Tuning a minibinder against a bacterial peroxiredoxin

The target is a bacterial peroxiredoxin, or possibly one domain of it.

Target sequence: MTDTLAIMVCNKGSLPHLLGLVAAAAKRNVEVRIFFSGEGVLVTQEPRFAELVGRAKMSLCEVSFRALGLEGDVPGIGYKDFATQARHAEMIEEFPHYLVL

Starting minibinder: RNYTPFVPAKTLKDGEIAVLLYDEDGDLVSLVAFDEDGNPTFVIDNLDDPDDRAEAIAAAREAWEEYKAQ

Predicted complex (target, then binder):
């Protein structure tokens, strides 16, 4: 019933786009689902990243996280959402509205 | 109105192209997705006035046309 905008984040500079998209989506009751992969996982380390918490459902590629030398907790992304790339590809297939940033 | 368009390098499924519009302050105004024929298929925006929403869609379509002409 409610529309969902799915976003694969591959670019480390994508946070301004994400902040704008979640605000606009919330105003229009569009759910946002964000998948961080590759260098896009670095977005989770930015000071303003936590502003996305509660405004989108988020997961990240565990292999990418570790390959980037990252450790510790990510606001809004529990370890159950540190997923494989195959899982991300599977989840993305569910959504009619999908973009890559 | 002066919008700055951004078209993501990879597009939506099935040949759709998304245009993100930003205002002069760098805030997102709208996302408009277009099919191959230029029809808007999905819209989210921060606009309440129907005329403003129509203007944003028209601006996004102009950016879509420029992108397609490349």
């Amino acid at each position: 019933m409610t529309d969902t905008l799915a976003i694969m984040v591959c670019n480390k500079g994508s946070l301004p786009h994400l902040l704008g998209l979640v605000a606009a989506a919330a105003k229009r009751n569009v759910e946002v689902r964000i998948f961080f992969s590759g260098e896009g996982v670095l977005v989770t380390q930015e000071p303003r990243f936590a502003e996305l918490v509660g405004r989108a459902k988020m997961s990240l590629c565990e292999v990418s996280f570790r390959a980037l030398g990252l450790e510790g907790d990510v606001p809004g992304i529990g370890y159950k959402d540190f997923a494989t790339q195959a899982r991300h590809a599977e989840m993305i297939e569910e959504f009619p509205h999908y973009l890559v940033l | 109105r002066n919008y700055t368009p951004f078209v993501p390098a990879k597009t939506l499924k099935d040949g759709e192209i998304a245009v993100l519009l930003y205002d002069e302050d760098g805030d997102l105004v709208s996302l408009v997705a277009f099919d191959e024929d230029g029809n808007p298929t999905f819209v989210i925006d921060n606009l309440d006035d129907p005329d403003d929403r129509a203007e944003a869609i028209a601006a996004a379509r102009e950016a879509w046309e420029e992108y397609k002409a490349q």

All structures and outcomes here come from computational predictions of the binding interface, and none is measured.

The first trial makes the change p.Leu12Ser in the starting binder, our initial baseline. Leu12 sits in a loop and rests against the target's Tyr98 and Leu99. Predicted affinity holds about level, so the baseline stays. Serine touches target His97 and Tyr98, and hydrogen bonds form to the backbone of Pro96 and Tyr98. These bonds may make up for the smaller hydrophobic surface.

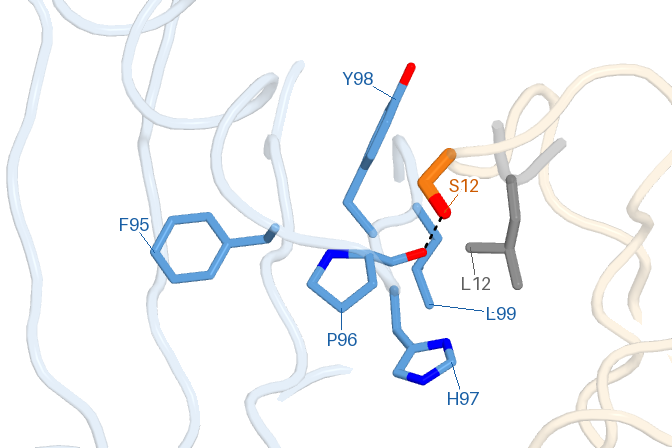
The p.Leu12Ser change, with the old side chain in gray, the new one in orange and target residues Phe95 to Leu99 in blue. Only one of the repeated predictions is pictured each time, with dashes for its possible hydrogen bonds; the text goes by what most predictions agree on, which may be fewer bonds.

The next trial combines p.Leu12Met, p.Leu20Glu and p.Asn46Arg. Besides Leu12, it replaces Leu20, a strand residue lying on target His17 and Leu21, and Asn46, a loop residue grazing target Ala24, Lys27 and Arg28. The variant comes out behind in the prediction. Met12 touches target His97 and Tyr98, Arg46 meets Ala24, and Glu20 hydrogen bonds to His17 but loses Leu21. The binder's Phe6 and Tyr22 also stop packing against His17. A charge in this hydrophobic patch may be costly, as may an arginine near the target's positive Lys27 and Arg28.

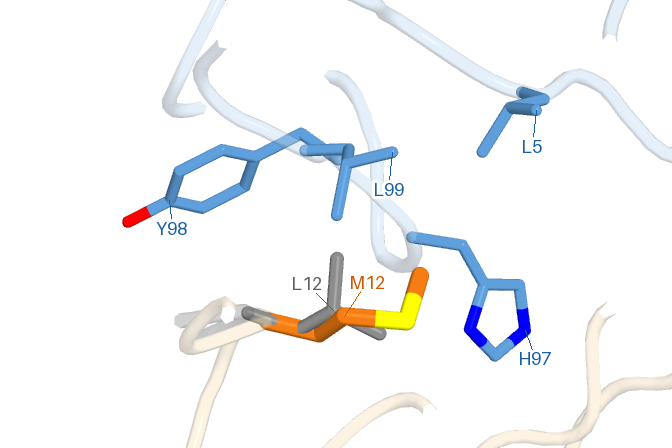
The p.Leu12Met change beside target His97, Tyr98 and Leu99.

Now p.Phe42Leu is paired with p.Asn46Glu. Phe42, on the binder's fourth strand, spans target Asp3, Leu5, Val30 and His97, while Asn46 makes only glancing contact. Predicted affinity falls. Glu46 settles against target Ala23, Ala24 and Lys27, with a backbone hydrogen bond to Lys27, but Leu42 keeps only His97. Losing the ring's broad coverage plausibly outweighs the gain.

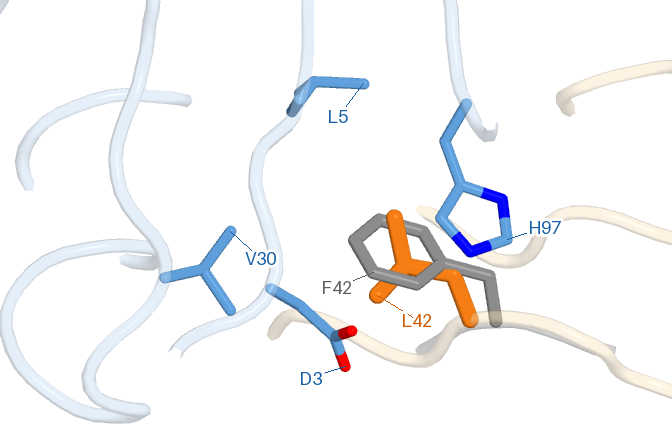
The p.Phe42Leu change among target Asp3, Leu5, Val30 and His97.

Then come p.Leu12Gln, p.Ile44Val and p.Leu47Met. Leu12 lies by target Tyr98 and Leu99, the strand residue Ile44 covers target Ala24, Ala25, Arg28 and Val30, and Leu47 makes a backbone hydrogen bond to Arg28. The prediction hardly moves. Gln12 keeps Tyr98, Val44 reaches only the alanines, and Met47 preserves the bond, which needs no particular side chain. The binder's Asn46 now leans on Ala24, perhaps offsetting some lost packing.

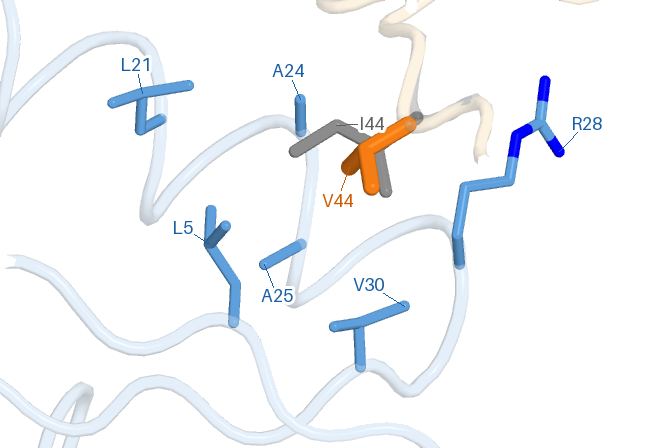
The p.Ile44Val change near target Ala24, Ala25, Arg28 and Val30.

Another trial brings together p.Phe6Asn, p.Pro8Ile and p.Leu31Tyr. The binder's Phe6 rests on target His17, Pro8 on Leu101 and Leu31 on Leu21. This is a poorer predicted binder. Asn6 and Ile8 only brush the target. Tyr31 reaches both target Leu21 and Leu99, but the binder's Leu20 loses Leu21. The tyrosine may crowd its neighbor, though the weakened contacts at positions 6 and 8 could also be responsible.

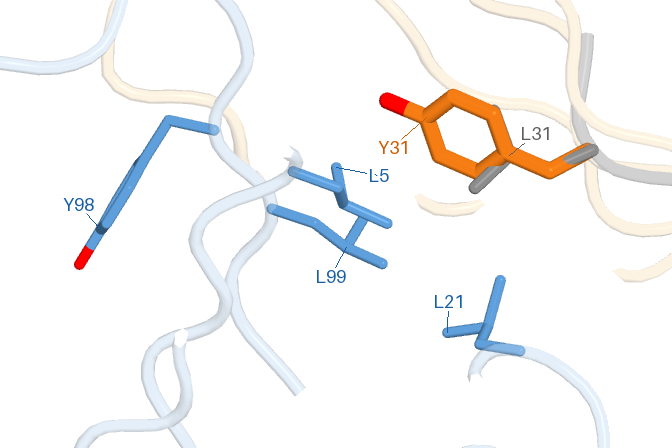
The p.Leu31Tyr change beside target Leu5, Leu21 and Leu99.

A single change follows, p.Ala33Leu. Ala33 is on the binder's third strand and has no lasting contact with the target. Predicted affinity rises, and the variant becomes the baseline. Leu33 reaches target His97, and the binder's Leu31 picks up target Leu5. With nothing else altered, the gain belongs to this leucine, which probably fills space that alanine leaves open.

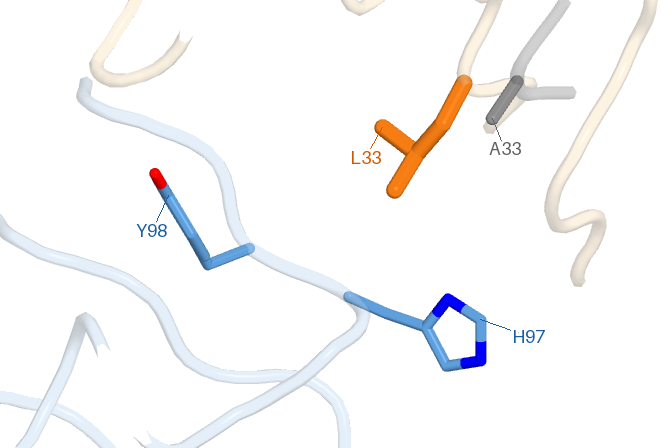
The p.Ala33Leu change next to target His97 and Tyr98.

The next pair is p.Ile44Leu and p.Asn46Val. In the updated baseline, Ile44 touches target Ala24, Ala25 and Val30, and Asn46 hydrogen bonds to target Lys27. The variant comes out ahead in the prediction, and both changes are carried forward. Leu44 adds Arg28 to its contacts, while Val46 lies against Ala24 and Lys27 and makes a backbone hydrogen bond to Lys27. Lysine and arginine have long hydrocarbon stems, so nonpolar side chains may suit this helix face despite its charge. The credit cannot be split between the two.

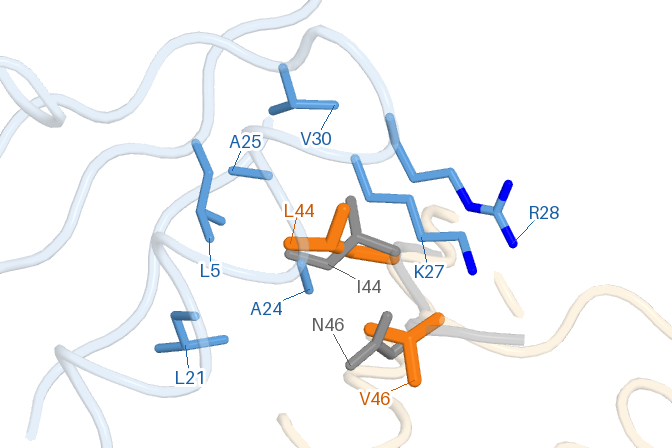
The p.Ile44Leu and p.Asn46Val changes along target Ala24, Ala25, Lys27, Arg28 and Val30.

Next, p.Leu12Gln returns alongside p.Leu28Glu. Leu12 now contacts target Ile92, Tyr98 and Val100, and the loop residue Leu28 covers target Gly20 and Leu21. The result is expected to be a weaker binder. Gln12 touches Val100 and hydrogen bonds to its backbone, but Glu28 has no stable partner, and the binder's Asp48 loses its salt bridge to target Lys27. Since Gln12 was tolerated earlier, the likelier cause is glutamate, which is poorly suited to a nonpolar patch.

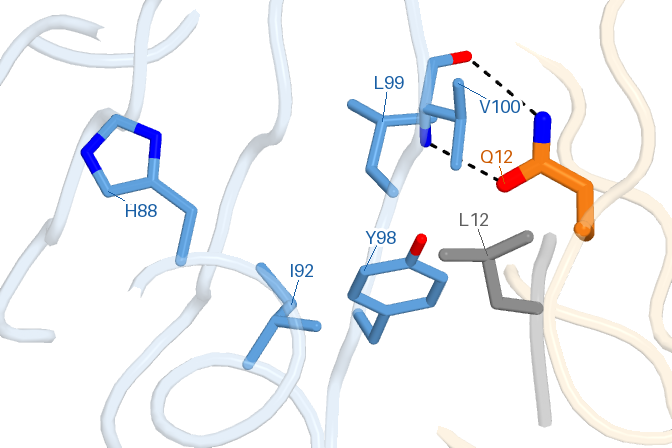
The p.Leu12Gln change near target Ile92, Tyr98 and Val100.

The following trial tests p.Phe42Asp with p.Asp45Gln. Phe42 currently lies against target Asp3 and His97, and Asp45 holds target Arg28 through a salt bridge and a backbone hydrogen bond. Predicted affinity is about the same, and neither change is kept. Gln45 retains only the backbone bond. Asp42 hydrogen bonds to the backbone of target Met1 and Thr2, and the binder's Glu16 bonds to His97. These polar contacts may compensate for the ring and the salt bridge.

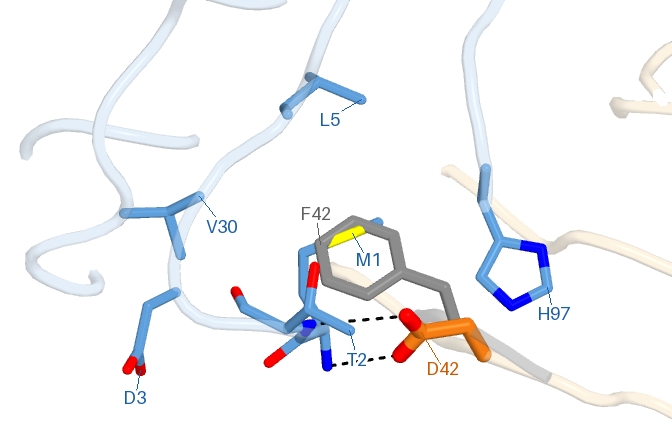
The p.Phe42Asp change near target Met1, Thr2, Asp3 and His97.

In the binder's early loop, a trial makes p.Lys10Glu and p.Leu12Val. Lys10 skims target Val100, and Leu12 touches Ile92, Tyr98 and Val100. The variant draws level with the baseline in the prediction. Glu10 sits more fully on Val100, while Val12 gives up Ile92, so a small gain and a small loss may cancel.

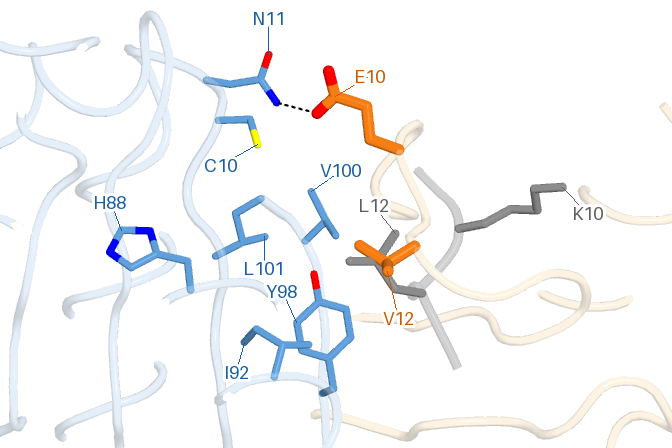
The p.Leu12Val and p.Lys10Glu changes near target Ile92, Tyr98 and Val100.

The same loop then receives p.Lys10Glu, p.Thr11Val and p.Asp14Asn. Lys10 has just its light touch on target Val100, and neither Thr11 nor Asp14 engages the target consistently. Predicted affinity is essentially unchanged. Glu10 again meets Val100, while Val11 and Asn14 find no regular partners, which probably explains why they matter little.

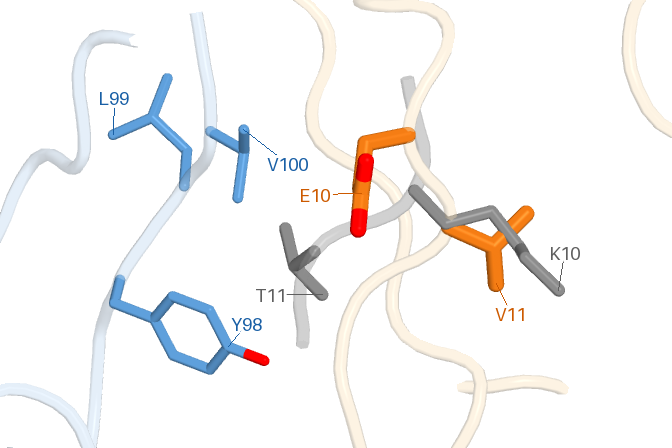
The p.Lys10Glu and p.Thr11Val changes beside target Tyr98, Leu99 and Val100.

Next are p.Pro8Asp, p.Leu33Ala and p.Phe42Gln. The binder's Pro8 rests on target Leu101, Leu33 on His97, and Phe42 on Asp3 and His97. The variant falls behind in the prediction. Asp8 and Ala33 lose their hold, although Gln42 stays on His97 and hydrogen bonds to its backbone. New backbone bonds to target Tyr98 and Val100 do not rescue the design. Undoing the helpful leucine at 33 likely accounts for part of the drop.

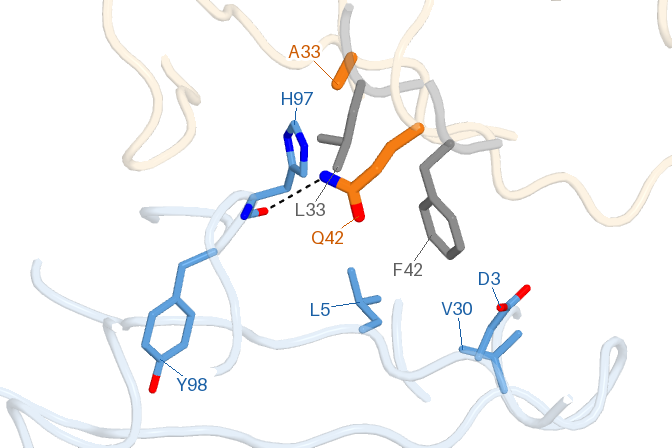
The p.Phe42Gln and p.Leu33Ala changes around target Asp3, Leu5 and His97.

Another trial joins p.Lys10Glu, p.Leu12Gly and p.Tyr67Phe. Lys10 grazes target Val100, Leu12 contacts Ile92, Tyr98 and Val100, and Tyr67, in the binder's helix, has no steady contact. This is a better predicted binder, and all three changes enter the baseline. Glu10 lies on Val100, Gly12 only just reaches Tyr98, and Phe67 stays off the target. The contacts do not explain the gain. Glycine might let the loop settle more comfortably, but no trial isolates it.

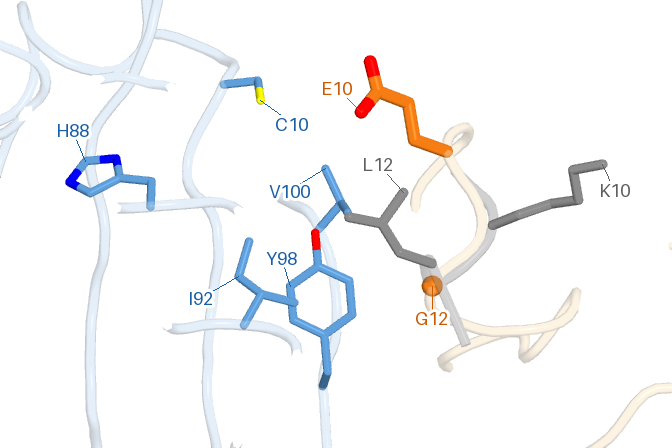
The p.Leu12Gly and p.Lys10Glu changes near target Ile92, Tyr98 and Val100.

Now come p.Phe6Gln, p.Leu33Ile and p.Leu44Trp. Phe6 touches target His17, Leu33 touches His97, and Leu44 nestles among Ala24, Ala25, Arg28 and Val30. Predicted affinity falls sharply. Gln6 keeps His17, but Ile33 leaves His97 and only skims Leu99. Trp44 contacts target Leu21 and Ala24, losing the rest of leucine's site, and the binder's Lys13 loses its hydrogen bonds to the backbone of target Ile92 and Phe95. Tryptophan may be too large here, with the loss at 33 adding to the cost.

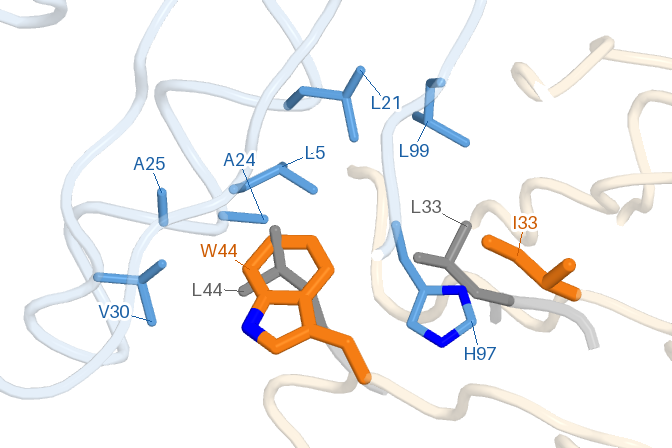
The p.Leu44Trp and p.Leu33Ile changes with target Leu21, Ala24, Val30, His97 and Leu99.

The next set is p.Tyr22Ser, p.Leu28Ile and p.Leu44Tyr. The strand residue Tyr22 both stacks against target His17 and hydrogen bonds to it, Leu28 covers Gly20 and Leu21, and Leu44 occupies the site by Ala24 and Val30. The variant is expected to be a much weaker binder. The prediction cannot place it reliably on the target, so its contacts are unknown. Another bulky ring at 44 is a plausible cause, as is a serine too short to replace Tyr22.

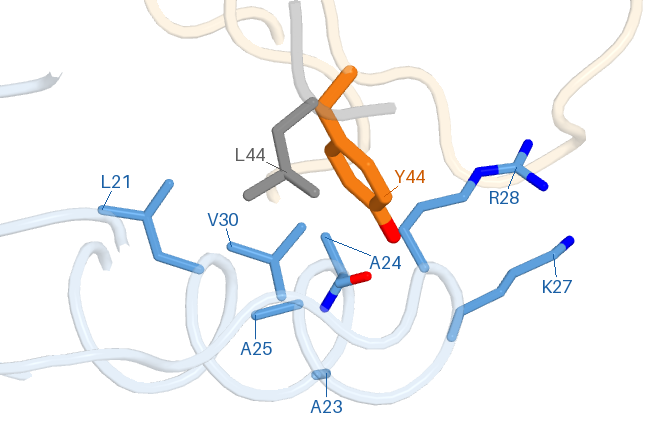
The p.Leu44Tyr change, with the variant laid onto the earlier design's pose, near target Ala24, Ala25, Arg28 and Val30.

Three binder leucines are then changed by p.Leu20Glu, p.Leu28Ile and p.Leu31Tyr. All touch target Leu21, with Leu20 also on His17, Leu28 on Gly20, and Leu31 on Leu5 and Leu99. The variant lands far behind in the prediction, with no dependable binding arrangement. Each change has already appeared in a losing combination. Altering charge, branching and size together probably disrupts the hydrophobic cluster around Leu21.

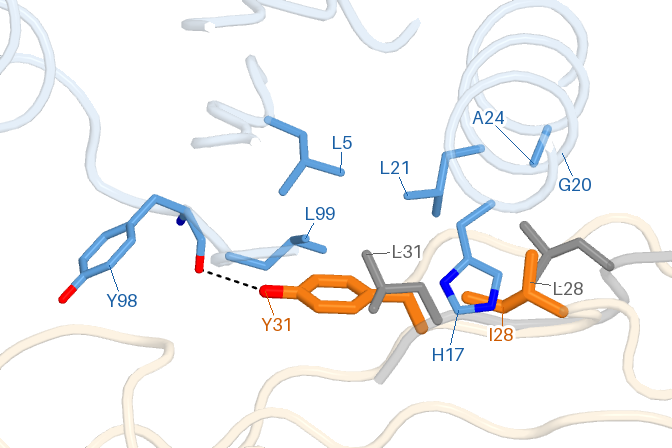
The p.Leu31Tyr and p.Leu28Ile changes with target Leu5, Gly20, Leu21 and Leu99.

A further trial pairs p.Tyr22Met with p.Phe42Leu. Tyr22 grips target His17, and Phe42 spreads over target Asp3, Leu5 and His97. Predicted affinity drops. Met22 scarcely reaches His17 and lacks the hydroxyl for the hydrogen bond, while Leu42 keeps only Leu5. Both replacements cover less of the target than the rings do, and either could be to blame.

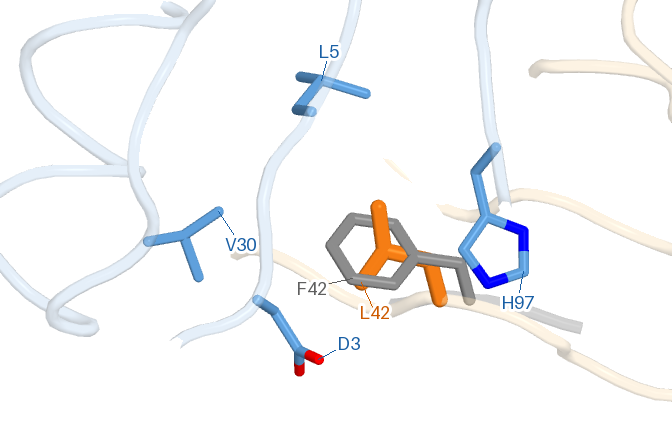
The p.Phe42Leu change beside target Asp3, Leu5 and His97.

In the loop after the fourth strand, a trial makes p.Val46Leu and p.Asp48Arg. Val46 lies against target Ala24 and Lys27, and Asp48 forms salt bridges with Lys27 and Arg28. The result is a poorer predicted binder. Leu46 keeps that packing and adds Arg28, but Arg48 puts a positive charge beside the target's Arg28, which also loses its salt bridge with binder Asp45 and its hydrogen bond with Leu47. The charge reversal is the likely reason.

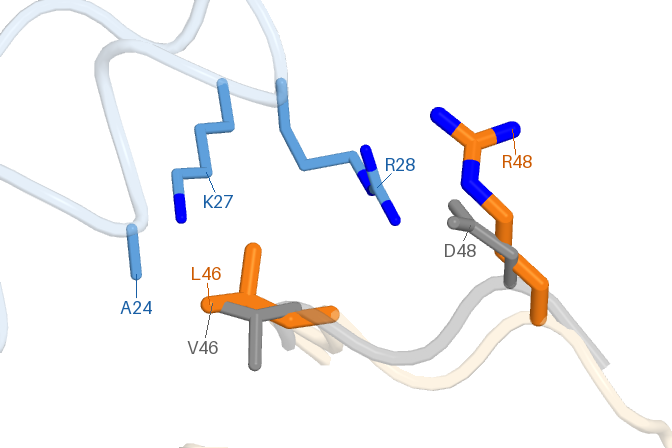
The p.Val46Leu and p.Asp48Arg changes facing target Ala24, Lys27 and Arg28.

Then p.Phe6Tyr is tried alone, at the ring on the binder's first strand that rests on target His17. The prediction is about even, and the baseline stands. Tyr6 makes the same contact, and its hydroxyl apparently adds little.

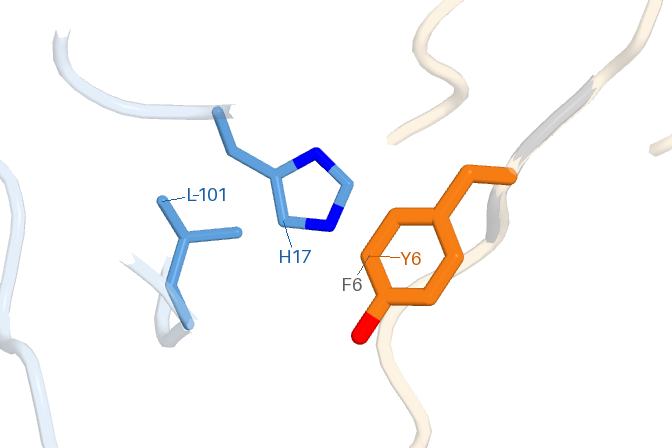
The p.Phe6Tyr change near target His17 and Leu101.

The best design overall carries p.Lys10Glu, p.Leu12Gly, p.Ala33Leu, p.Ile44Leu, p.Asn46Val and p.Tyr67Phe. It comes out far ahead of the starting binder in the prediction, with a confidently modelled interface.

Final sequence: RNYTPFVPAETGKDGEIAVLLYDEDGDLVSLVLFDEDGNPTFVLDVLDDPDDRAEAIAAAREAWEEFKAQ

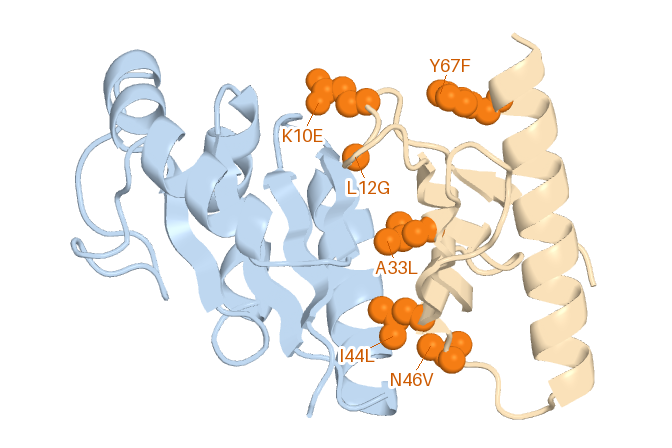
The final complex, with the target in pale blue, the binder in pale orange and side chains that differ from the start as orange spheres.

For this target, the predictions favor close packing by medium-sized hydrophobic side chains. That means binder leucines at 20, 28 and 31 around target Leu21, at 33 against target His97, and at 44 between target Ala24 and Val30, with valine at 46 beside target Lys27. They favor aromatic rings at target His17, supplied by binder Tyr22 and either phenylalanine or tyrosine at 6. Binder Phe42 covers its site better than leucine, although aspartate is tolerated in one combination.

At the edges, the predictions favor acidic binder residues facing target Lys27 and Arg28, especially Asp48. Binder Pro8, Glu10 and Lys13 hold the target's C-terminal stretch, while position 12 needs no large side chain. The things to avoid, all inferred from combined changes, are bulky rings at binder positions 31 and 44, charges in the cluster around target Leu21, and added positive charge near target Lys27 and Arg28.